Mutating a minibinder against Legionella hemin binding protein

The target is hemin binding protein from Legionella.

Target sequence: MTAKIISAALLFSLSQISFSAPEKPNNCPTVAALQGVGINFMHKDGDIWYGSVASVNFDTNETWSLVIGEFKAKHEKDAQAKANEALSSLTLTQGPLPFNMNGKDSWVCLYKDQSGHLASAVTPSMDVASLAKQIRF

Starting binder sequence: MKLSEEERRRIRELKRIIREEQRKIEKNGPDIESFERIYDALKEILSILGLENLAEELERIKRKVKNDPESLEQGIGLVFLIMFYVFFRPQNQ

The two are predicted to dock like this:
């Protein structure tokens, strides 16, 4: 074997390892699975709140983040109650959809409640709970 | 961060516009004119923040909604996800 043949084989092997897009999920998380986990974090931006779940498989093989909003409230307890109410009436509307999250290939499931609140589950999970902070403007 | 006071003030104004239009959609259902106002405001926010990959994705969403009006609710849901990411993403850049 010449050195250039070995180098070509190594480059080919590295290319094969590094850059697969995530496989499309077979299913979106069911609403029952979302409801079973509940909303773990509340995020405030002024008097508007979002709820989230950072990294949970639900009833799938993938790890999802969930976000639900928007809720107008003065206090976190009231925002949490609104998020719980929205979760109780969610329906899946679309997904899994391909989506590029700021340069990262992802899959998204879209939900809405009967009042027009929105929820999105995204895989791979976002780093929402550990590092997410409101950018101050 | 590295934003000027003028840029921060502009983003606050654009956020207020987006919230107003989202309340209209919440009350009255999906509306293409409200979606387009949200798109315009969010596109400017993404430009100020230098988030070009998200801006490209936002433009793809707008183009899909224009070409397939039945995708309006899909577009609204994806824009909702972009807004959450932009406003609550990690601040260590």
């Amino acid at each position: 074997m010449t050195a250039k043949i070995i180098s070509a084989a190594l480059l080919f092997s590295l290319s094969q390892i590094s850059f697969s897009a995530p496989e499309k999920p077979n299913n979106c998380p069911t609403v029952a699975a979302l409801q079973g986990v509940g909303i773990n974090f509340m995020h405030k931006d002024g008097d508007i709140w979002y709820g989230s779940v950072a990294s949970v498989n639900f009833d799938t093989n993938e790890t999802w983040s969930l976000v639900i909003g928007e809720f107008k409230a003065k206090h976190e307890k009231d925002a949490q109650a609104k998020a719980n109410e929205a979760l109780s009436s969610l329906t899946l509307t679309q997904g899994p959809l391909p989506f590029n999250m700021n340069g990262k290939d992802s899959w998204v499931c879209l939900y809405k409640d009967q009042s027009g609140h929105l929820a999105s589950a995204v895989t791979p999970s976002m780093d929402v709970a550990s590092l997410a902070k409101q950018i101050r403007f | 961060m590295k934003l000027s006071e003028e840029e921060r003030r502009r983003i606050r104004e654009l956020k207020r516009i987006i919230r107003e239009e989202q309340r209209k959609i919440e009350k009255n259902g999906p509306d293409i004119e409200s979606f387009e106002r949200i798109y315009d405001a969010l596109k400017e926010i993404l430009s100020i923040l230098g988030l070009e990959n998200l801006a490209e994705e936002l433009e793809r969403i707008k183009r899909k909604v224009k070409n397939d009006p039945e995708s309006l609710e899909q577009g609204i849901g994806l824009v909702f996800l972009i807004m959450f990411y932009v406003f609550f993403r990690p601040q260590n850049q």

All structures and outcomes described here are computed predictions that have not been verified by experiment.

Variant 1 is p.Glu26Arg. Glu26, in the binder's first helix, only grazes target Ser115, Gly116 and His117. With this mutation, would the predicted complex be more or less stable?

Result: More stable, and this variant becomes the running best. Arg26 rests against target Gly116 and His117, so its longer side chain probably reaches a surface that glutamate only skims.

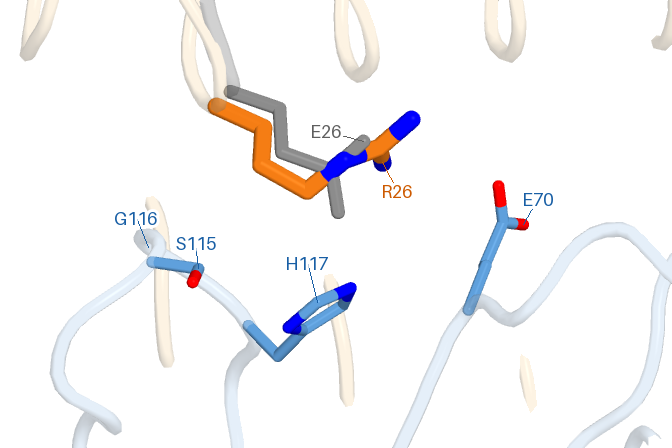
Binder p.Glu26Arg, with the old side chain in gray, the new one in orange, and target Glu70, Ser115, Gly116 and His117 in blue. Here and below, any dashes link polar atoms that lie close in one sampled model; the description keeps to bonds found in a majority of the models.

Variant 2 combines p.Ile11Met and p.Arg26Thr in helix 1 with p.Gln74Tyr and p.Leu81Trp in helix 4. Binder Ile11 touches target Phe137, Arg26 meets target Gly116 and His117, Gln74 meets target Leu97, and Leu81 sits against target Phe99, Met101, Val108 and Ser120. How would you characterise the predicted binding?

Result: Greatly impaired. Met11 and Tyr74 keep their predecessors' partners, Thr26 makes only faint contact, and Trp81 reaches target Ser65, Val67, Val122 and Met126 while leaving Val108. Elsewhere, contacts with target Leu110, Arg136 and Phe137 are lost. The bulky tryptophan may disturb the fit, but its effect cannot be separated from the others.

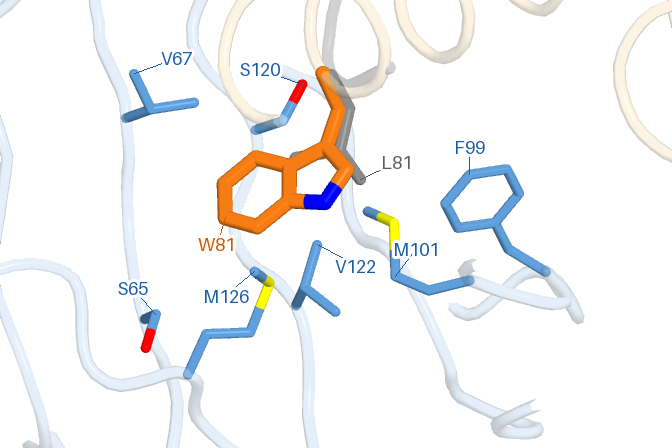
Binder p.Leu81Trp among target residues including Val67, Phe99, Met101 and Met126.

Variant 3 is p.Glu73Met. Glu73, in binder helix 4, forms a salt bridge with target Lys112. Is this mutation likely to harm binding?

Result: No, it is predicted to be neutral, and it is not kept. Met73 merely brushes target Lys112 and Leu118. The salt bridge seems to add little, as often happens when water competes for the charges.

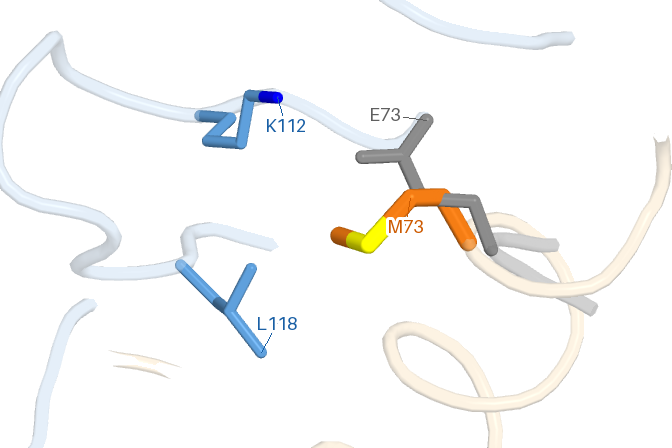
Binder p.Glu73Met beside target Lys112 and Leu118.

Variant 4 is p.Pro90Glu. Pro90, near the end of binder helix 4, lies against target Ser130. Would you expect this to loosen the binder's hold?

Result: No, the modelled hold is about the same, and Pro90 stays. Glu90 finds no lasting partner, and binder Arg8 and Leu49 lose contacts with target Arg136 and Phe137, respectively. These interactions appear dispensable.

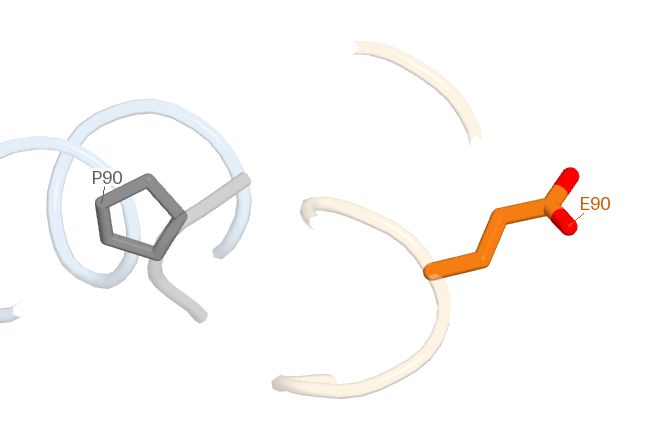
Binder p.Pro90Glu, with the old binder laid onto the new pose and no target residue near enough to draw.

Variant 5 is p.Val86Pro. Val86, in binder helix 4, lightly touches target Ile135 and Phe137. Would the modelled complex be more or less stable with this mutation?

Result: Less stable, so Val86 stays. Pro86 grazes target Phe137, while binder Leu3 parts from that residue and binder Phe88 from target Lys44. Proline lacks the backbone hydrogen that helical bonding needs, so it probably distorts the helix.

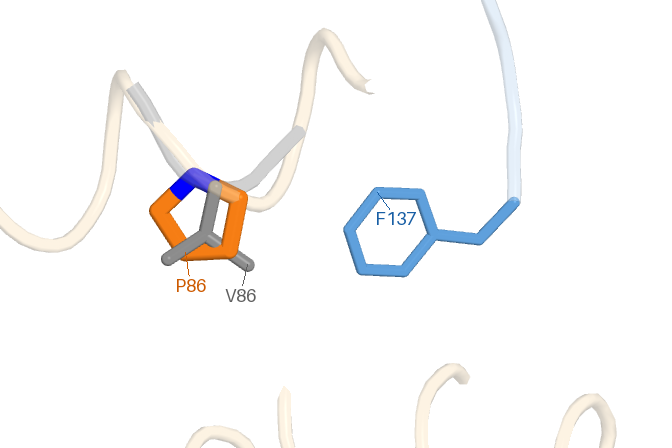
Binder p.Val86Pro near target Phe137.

Variant 6 is p.Ile76Trp. Ile76, in binder helix 4, makes only glancing contact with target Leu118. How would you describe the expected effect on binding?

Result: Predicted binding is severely impaired, and the mutation is dropped. The binder cannot be placed reliably, so there are no new contacts to explain the loss. Tryptophan may be too large here, either for the interface or for the binder's own fold.

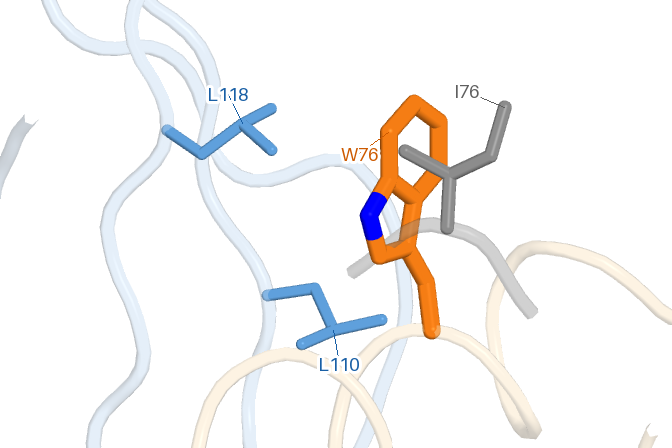
Binder p.Ile76Trp, laid onto the earlier design's pose, with target Leu110 and Leu118.

Variant 7 joins p.Ile61Gln in helix 3 to p.Leu78Asp, p.Ile82Ala and p.Phe87Arg in helix 4. Binder Ile61 skims target Phe99, Leu78 lies against target Phe99, Val108 and Leu110, Ile82 meets target Phe99, and Phe87 meets target Phe137. Is this set likely to be harmful to binding?

Result: Yes, it is predicted to be very harmful, and no dependable arrangement of the complex emerges. Every mutation removes nonpolar surface, and Asp78 would bring a charge to a hydrophobic patch. That is a plausible cause, although no mutation is tested alone.

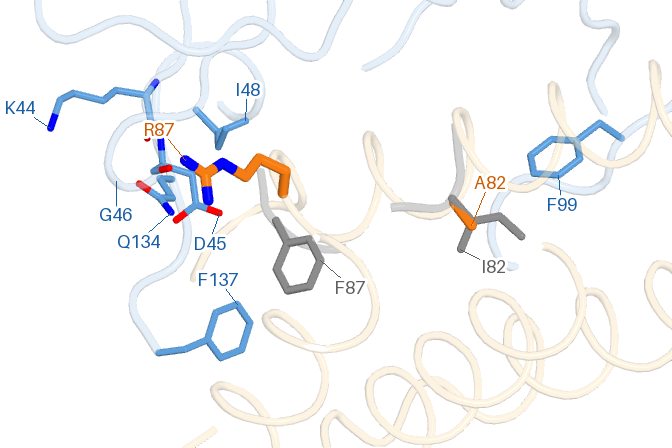
Binder p.Phe87Arg and p.Ile82Ala, laid onto the earlier design's pose, with target residues including Asp45, Phe99 and Phe137.

Variant 8 carries p.Arg26Lys in helix 1, p.Arg60Phe in helix 3, and p.Phe84Arg and p.Pro90Ala in helix 4. Binder Arg26 touches target Gly116 and His117, Arg60 brushes target Asn100, Phe84 nestles among target His43, Tyr50, Val67 and Met126, and Pro90 meets target Ser130. Would you expect the hold to loosen?

Result: Yes, the predicted hold loosens greatly, and the binder's position becomes uncertain. Putting a charged arginine in the largely nonpolar site of Phe84 is a reasonable suspect, though the other mutations may contribute. None is kept.

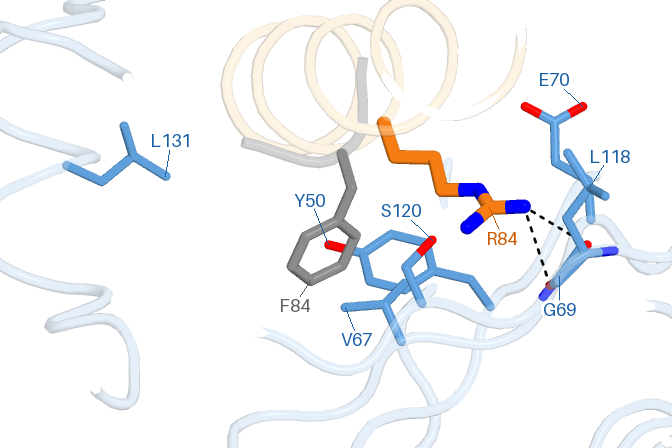
Binder p.Phe84Arg with target residues including Tyr50, Val67, Glu70 and Leu118.

Variant 9 is p.Lys15Gly. Lys15, in binder helix 1, makes a salt bridge with target Asp45. Would the computed complex become more or less stable?

Result: About equally stable, and Lys15 stays. Gly15 has no consistent contact with the target, which suggests that this salt bridge also contributes little.

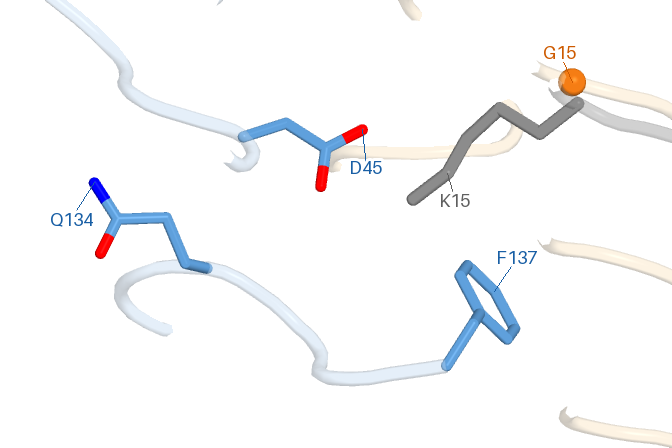
Binder p.Lys15Gly with target Asp45, Gln134 and Phe137.

Variant 10 combines p.Arg8Met in helix 1, p.Leu51Phe in a loop, and p.Glu73Lys and p.Phe88Tyr in helix 4. Binder Arg8 hydrogen-bonds to the backbone of target Arg136 and touches target Phe137, while Leu51 grazes target Asn102. Binder Glu73 pairs with target Lys112, and Phe88 contacts target His43, Lys44, Tyr50 and Gln134. How would you characterise the modelled binding?

Result: Strongly impaired, with no trustworthy placement, so the running best stands. Lys73 could repel target Lys112, which might cost more than simply removing the salt bridge, but the cause remains unresolved.

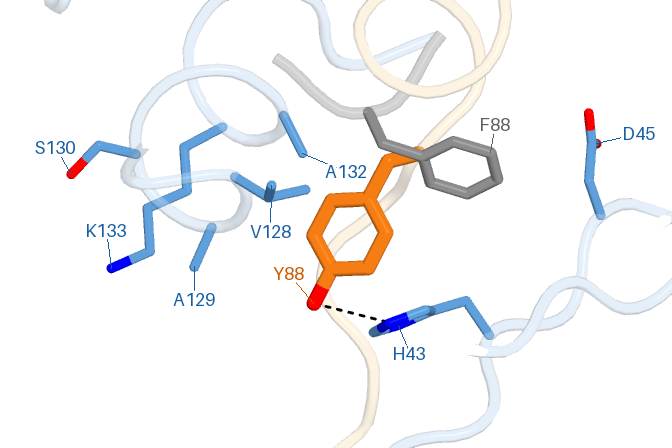
Binder p.Phe88Tyr with target residues including His43, Asp45, Val128 and Lys133.

Variant 11 is p.Phe88Thr. Phe88, in binder helix 4, rests on target His43, Lys44, Tyr50 and Gln134. Is this mutation likely to hurt binding?

Result: No, the prediction is neutral, and Phe88 stays. Thr88 still touches target His43 and Tyr50, while binder Leu3, Arg8 and Ile11 lose contacts at target Arg136 and Phe137. An aromatic ring seems unnecessary at position 88.

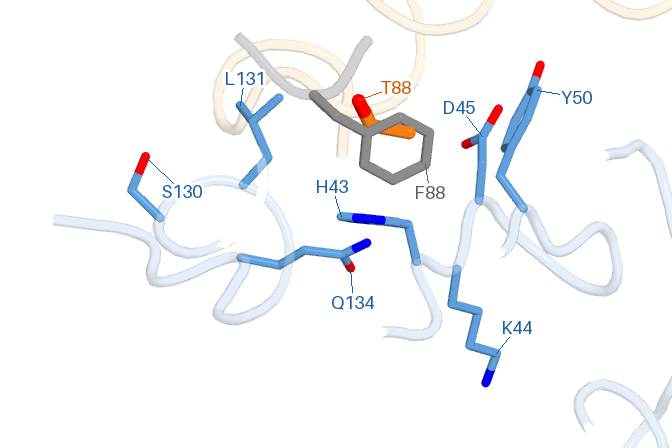
Binder p.Phe88Thr with target residues including His43, Lys44, Tyr50 and Gln134.

Variant 12 is p.Ile11Phe. Ile11, in binder helix 1, lies against target Phe137. Would you expect this to weaken the binder's grip?

Result: No, the predicted grip is essentially unchanged, and Ile11 stays. Phe11 also meets target Phe137, but binder Leu49 no longer does, and binder Arg8 loses its hydrogen bond to target Arg136. The larger ring apparently offers no net gain.

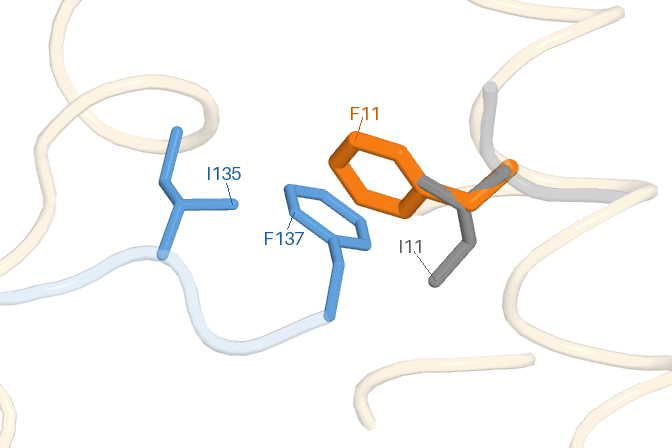
Binder p.Ile11Phe beside target Ile135 and Phe137.

Variant 13 is p.Lys15Arg, replacing the helix 1 lysine that pairs with target Asp45. Would the predicted complex be more or less stable?

Result: About equally stable, so the running best still carries only p.Glu26Arg. Arg15 keeps the salt bridge and also presses against target Asp45. Since glycine, lysine and arginine fare alike, this position probably matters little.

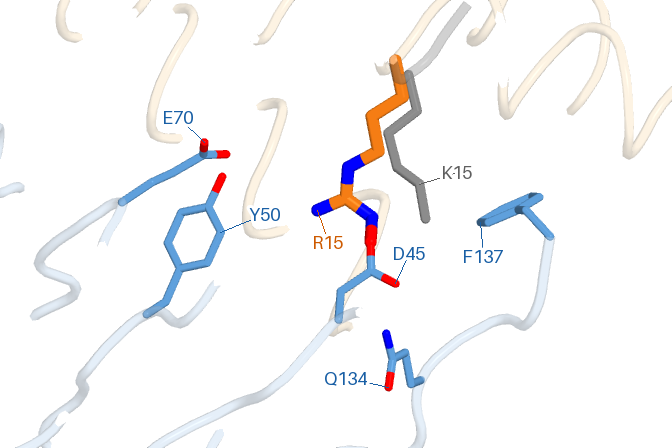
Binder p.Lys15Arg with target residues including Asp45, Tyr50 and Glu70.

Variant 14 brings together p.Arg19Tyr in helix 1 and p.Phe80His, p.Tyr85Leu and p.Arg89Ala in helix 4. Binder Arg19 forms salt bridges with target Asp45 and Glu70 and touches target Ile48. Binder Phe80 covers target Tyr50, Val67, Ile68, Gly69, Leu118 and Ala119. Binder Tyr85 contacts target Met101 and hydrogen-bonds to target Asn102, and Arg89 meets target Ile135. How would you characterise the predicted binding?

Result: Improved, and this variant becomes the running best. Tyr19 hydrogen-bonds to target Asp45 and touches target Ile48. His80 stays against target Leu118 and hydrogen-bonds to target Tyr50, Glu70 and the Gly69 backbone. Leu85 settles among target Phe99, Met101, Met126 and Leu131, while Ala89 scarcely reaches the target.

The binder also shifts. Its Arg26 gains a salt bridge with target Glu70, its Leu51 meets target Ile135, and its Arg60 bonds to the backbone of target Pro98, while its Arg8, Ile11 and Arg12 lose contacts at target Arg136 and Phe137. Better polar pairing at position 80 and nonpolar packing at 85 may explain the gain, but the credit belongs to the whole set.

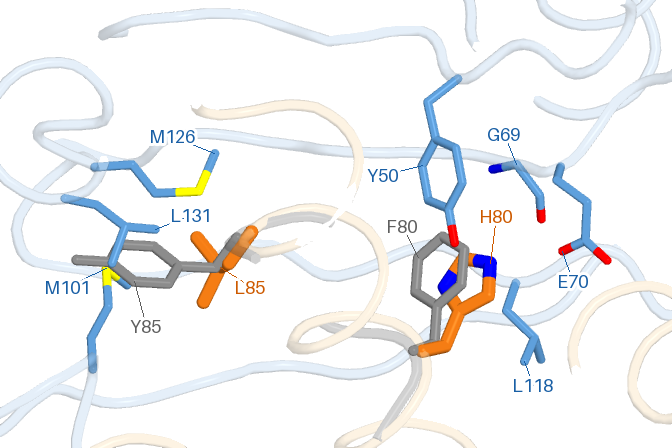
Binder p.Phe80His and p.Tyr85Leu with target Tyr50, Gly69, Glu70, Met101, Leu118, Met126 and Leu131.

Variant 15 is p.Asn53Asp, made on the new running best. Asn53, in binder helix 3, touches the target loop at Asn102 and Gly103. Is this likely to harm binding?

Result: No, it is predicted to be neutral, and Asn53 stays. Asp53 keeps the same contacts, probably because its shape is similar and these uncharged partners tolerate its charge.

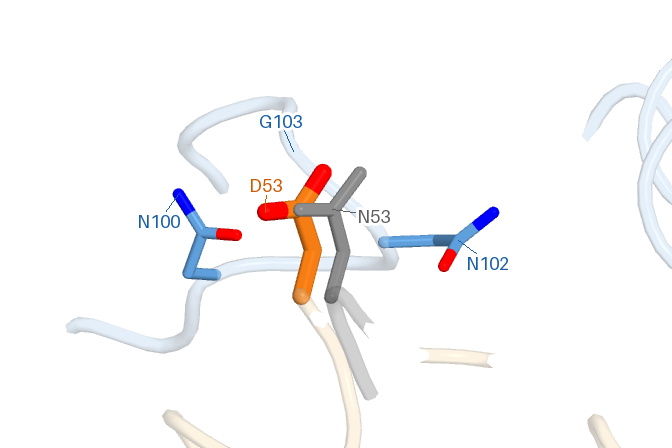
Binder p.Asn53Asp beside target Asn100, Asn102 and Gly103.

Variant 16 is p.Phe88Met. Phe88, in binder helix 4, now lies against target His43, Lys44, Asp45 and Tyr50. Would you expect the hold to loosen?

Result: No, the modelled hold is much the same, and Phe88 stays. Met88 keeps the same partners, although binder His80 loses its hydrogen bonding to target Tyr50. As with threonine, position 88 appears tolerant, and that bonding may not be essential.

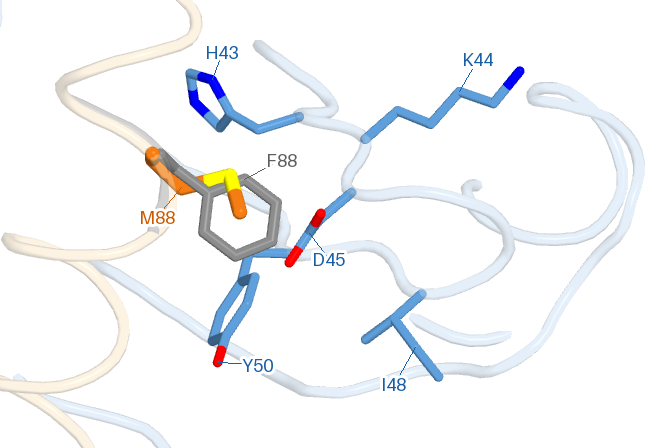
Binder p.Phe88Met with target His43, Lys44, Asp45, Ile48 and Tyr50.

The best design overall is variant 14, carrying p.Arg19Tyr, p.Glu26Arg, p.Phe80His, p.Tyr85Leu and p.Arg89Ala. Its predicted binding is far better than that of the starting binder, and its interface is modelled with confidence.

Final binder sequence: MKLSEEERRRIRELKRIIYEEQRKIRKNGPDIESFERIYDALKEILSILGLENLAEELERIKRKVKNDPESLEQGIGLVHLIMFLVFFAPQNQ

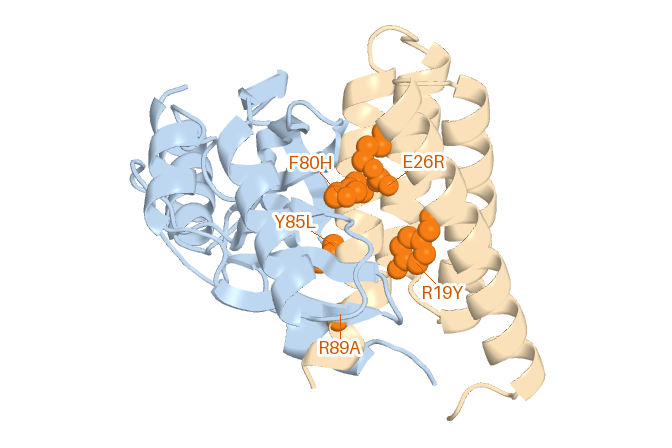
The whole final complex, with the target in pale blue, the binder in pale orange and the side chains that differ from the start as orange spheres.

Against this target, the predictions favor a helix that lays nonpolar side chains across the target's strands. Binder Leu78, Leu81, Ile82 and Leu85 cover the patch around target Phe99, Met101, Val108 and Leu110, while binder Phe84 sits by target Tyr50, Val67 and Met126. Beside this core, they favor arginine at binder position 26, near target Gly116, His117 and Glu70, the only gain traced to a single mutation. They also favor hydrogen-bonding Tyr19 and His80 in the binder when these come with Leu85 and Ala89.

Binder positions 11, 15, 53, 73, 88 and 90 accept the single mutations tried without predicted benefit. The predictions argue against proline at 86 and tryptophan at 76. Less certainly, because the evidence comes from combined mutations, they also discourage charges at 78 and 84, extra bulk at 81, and a positive charge facing target Lys112.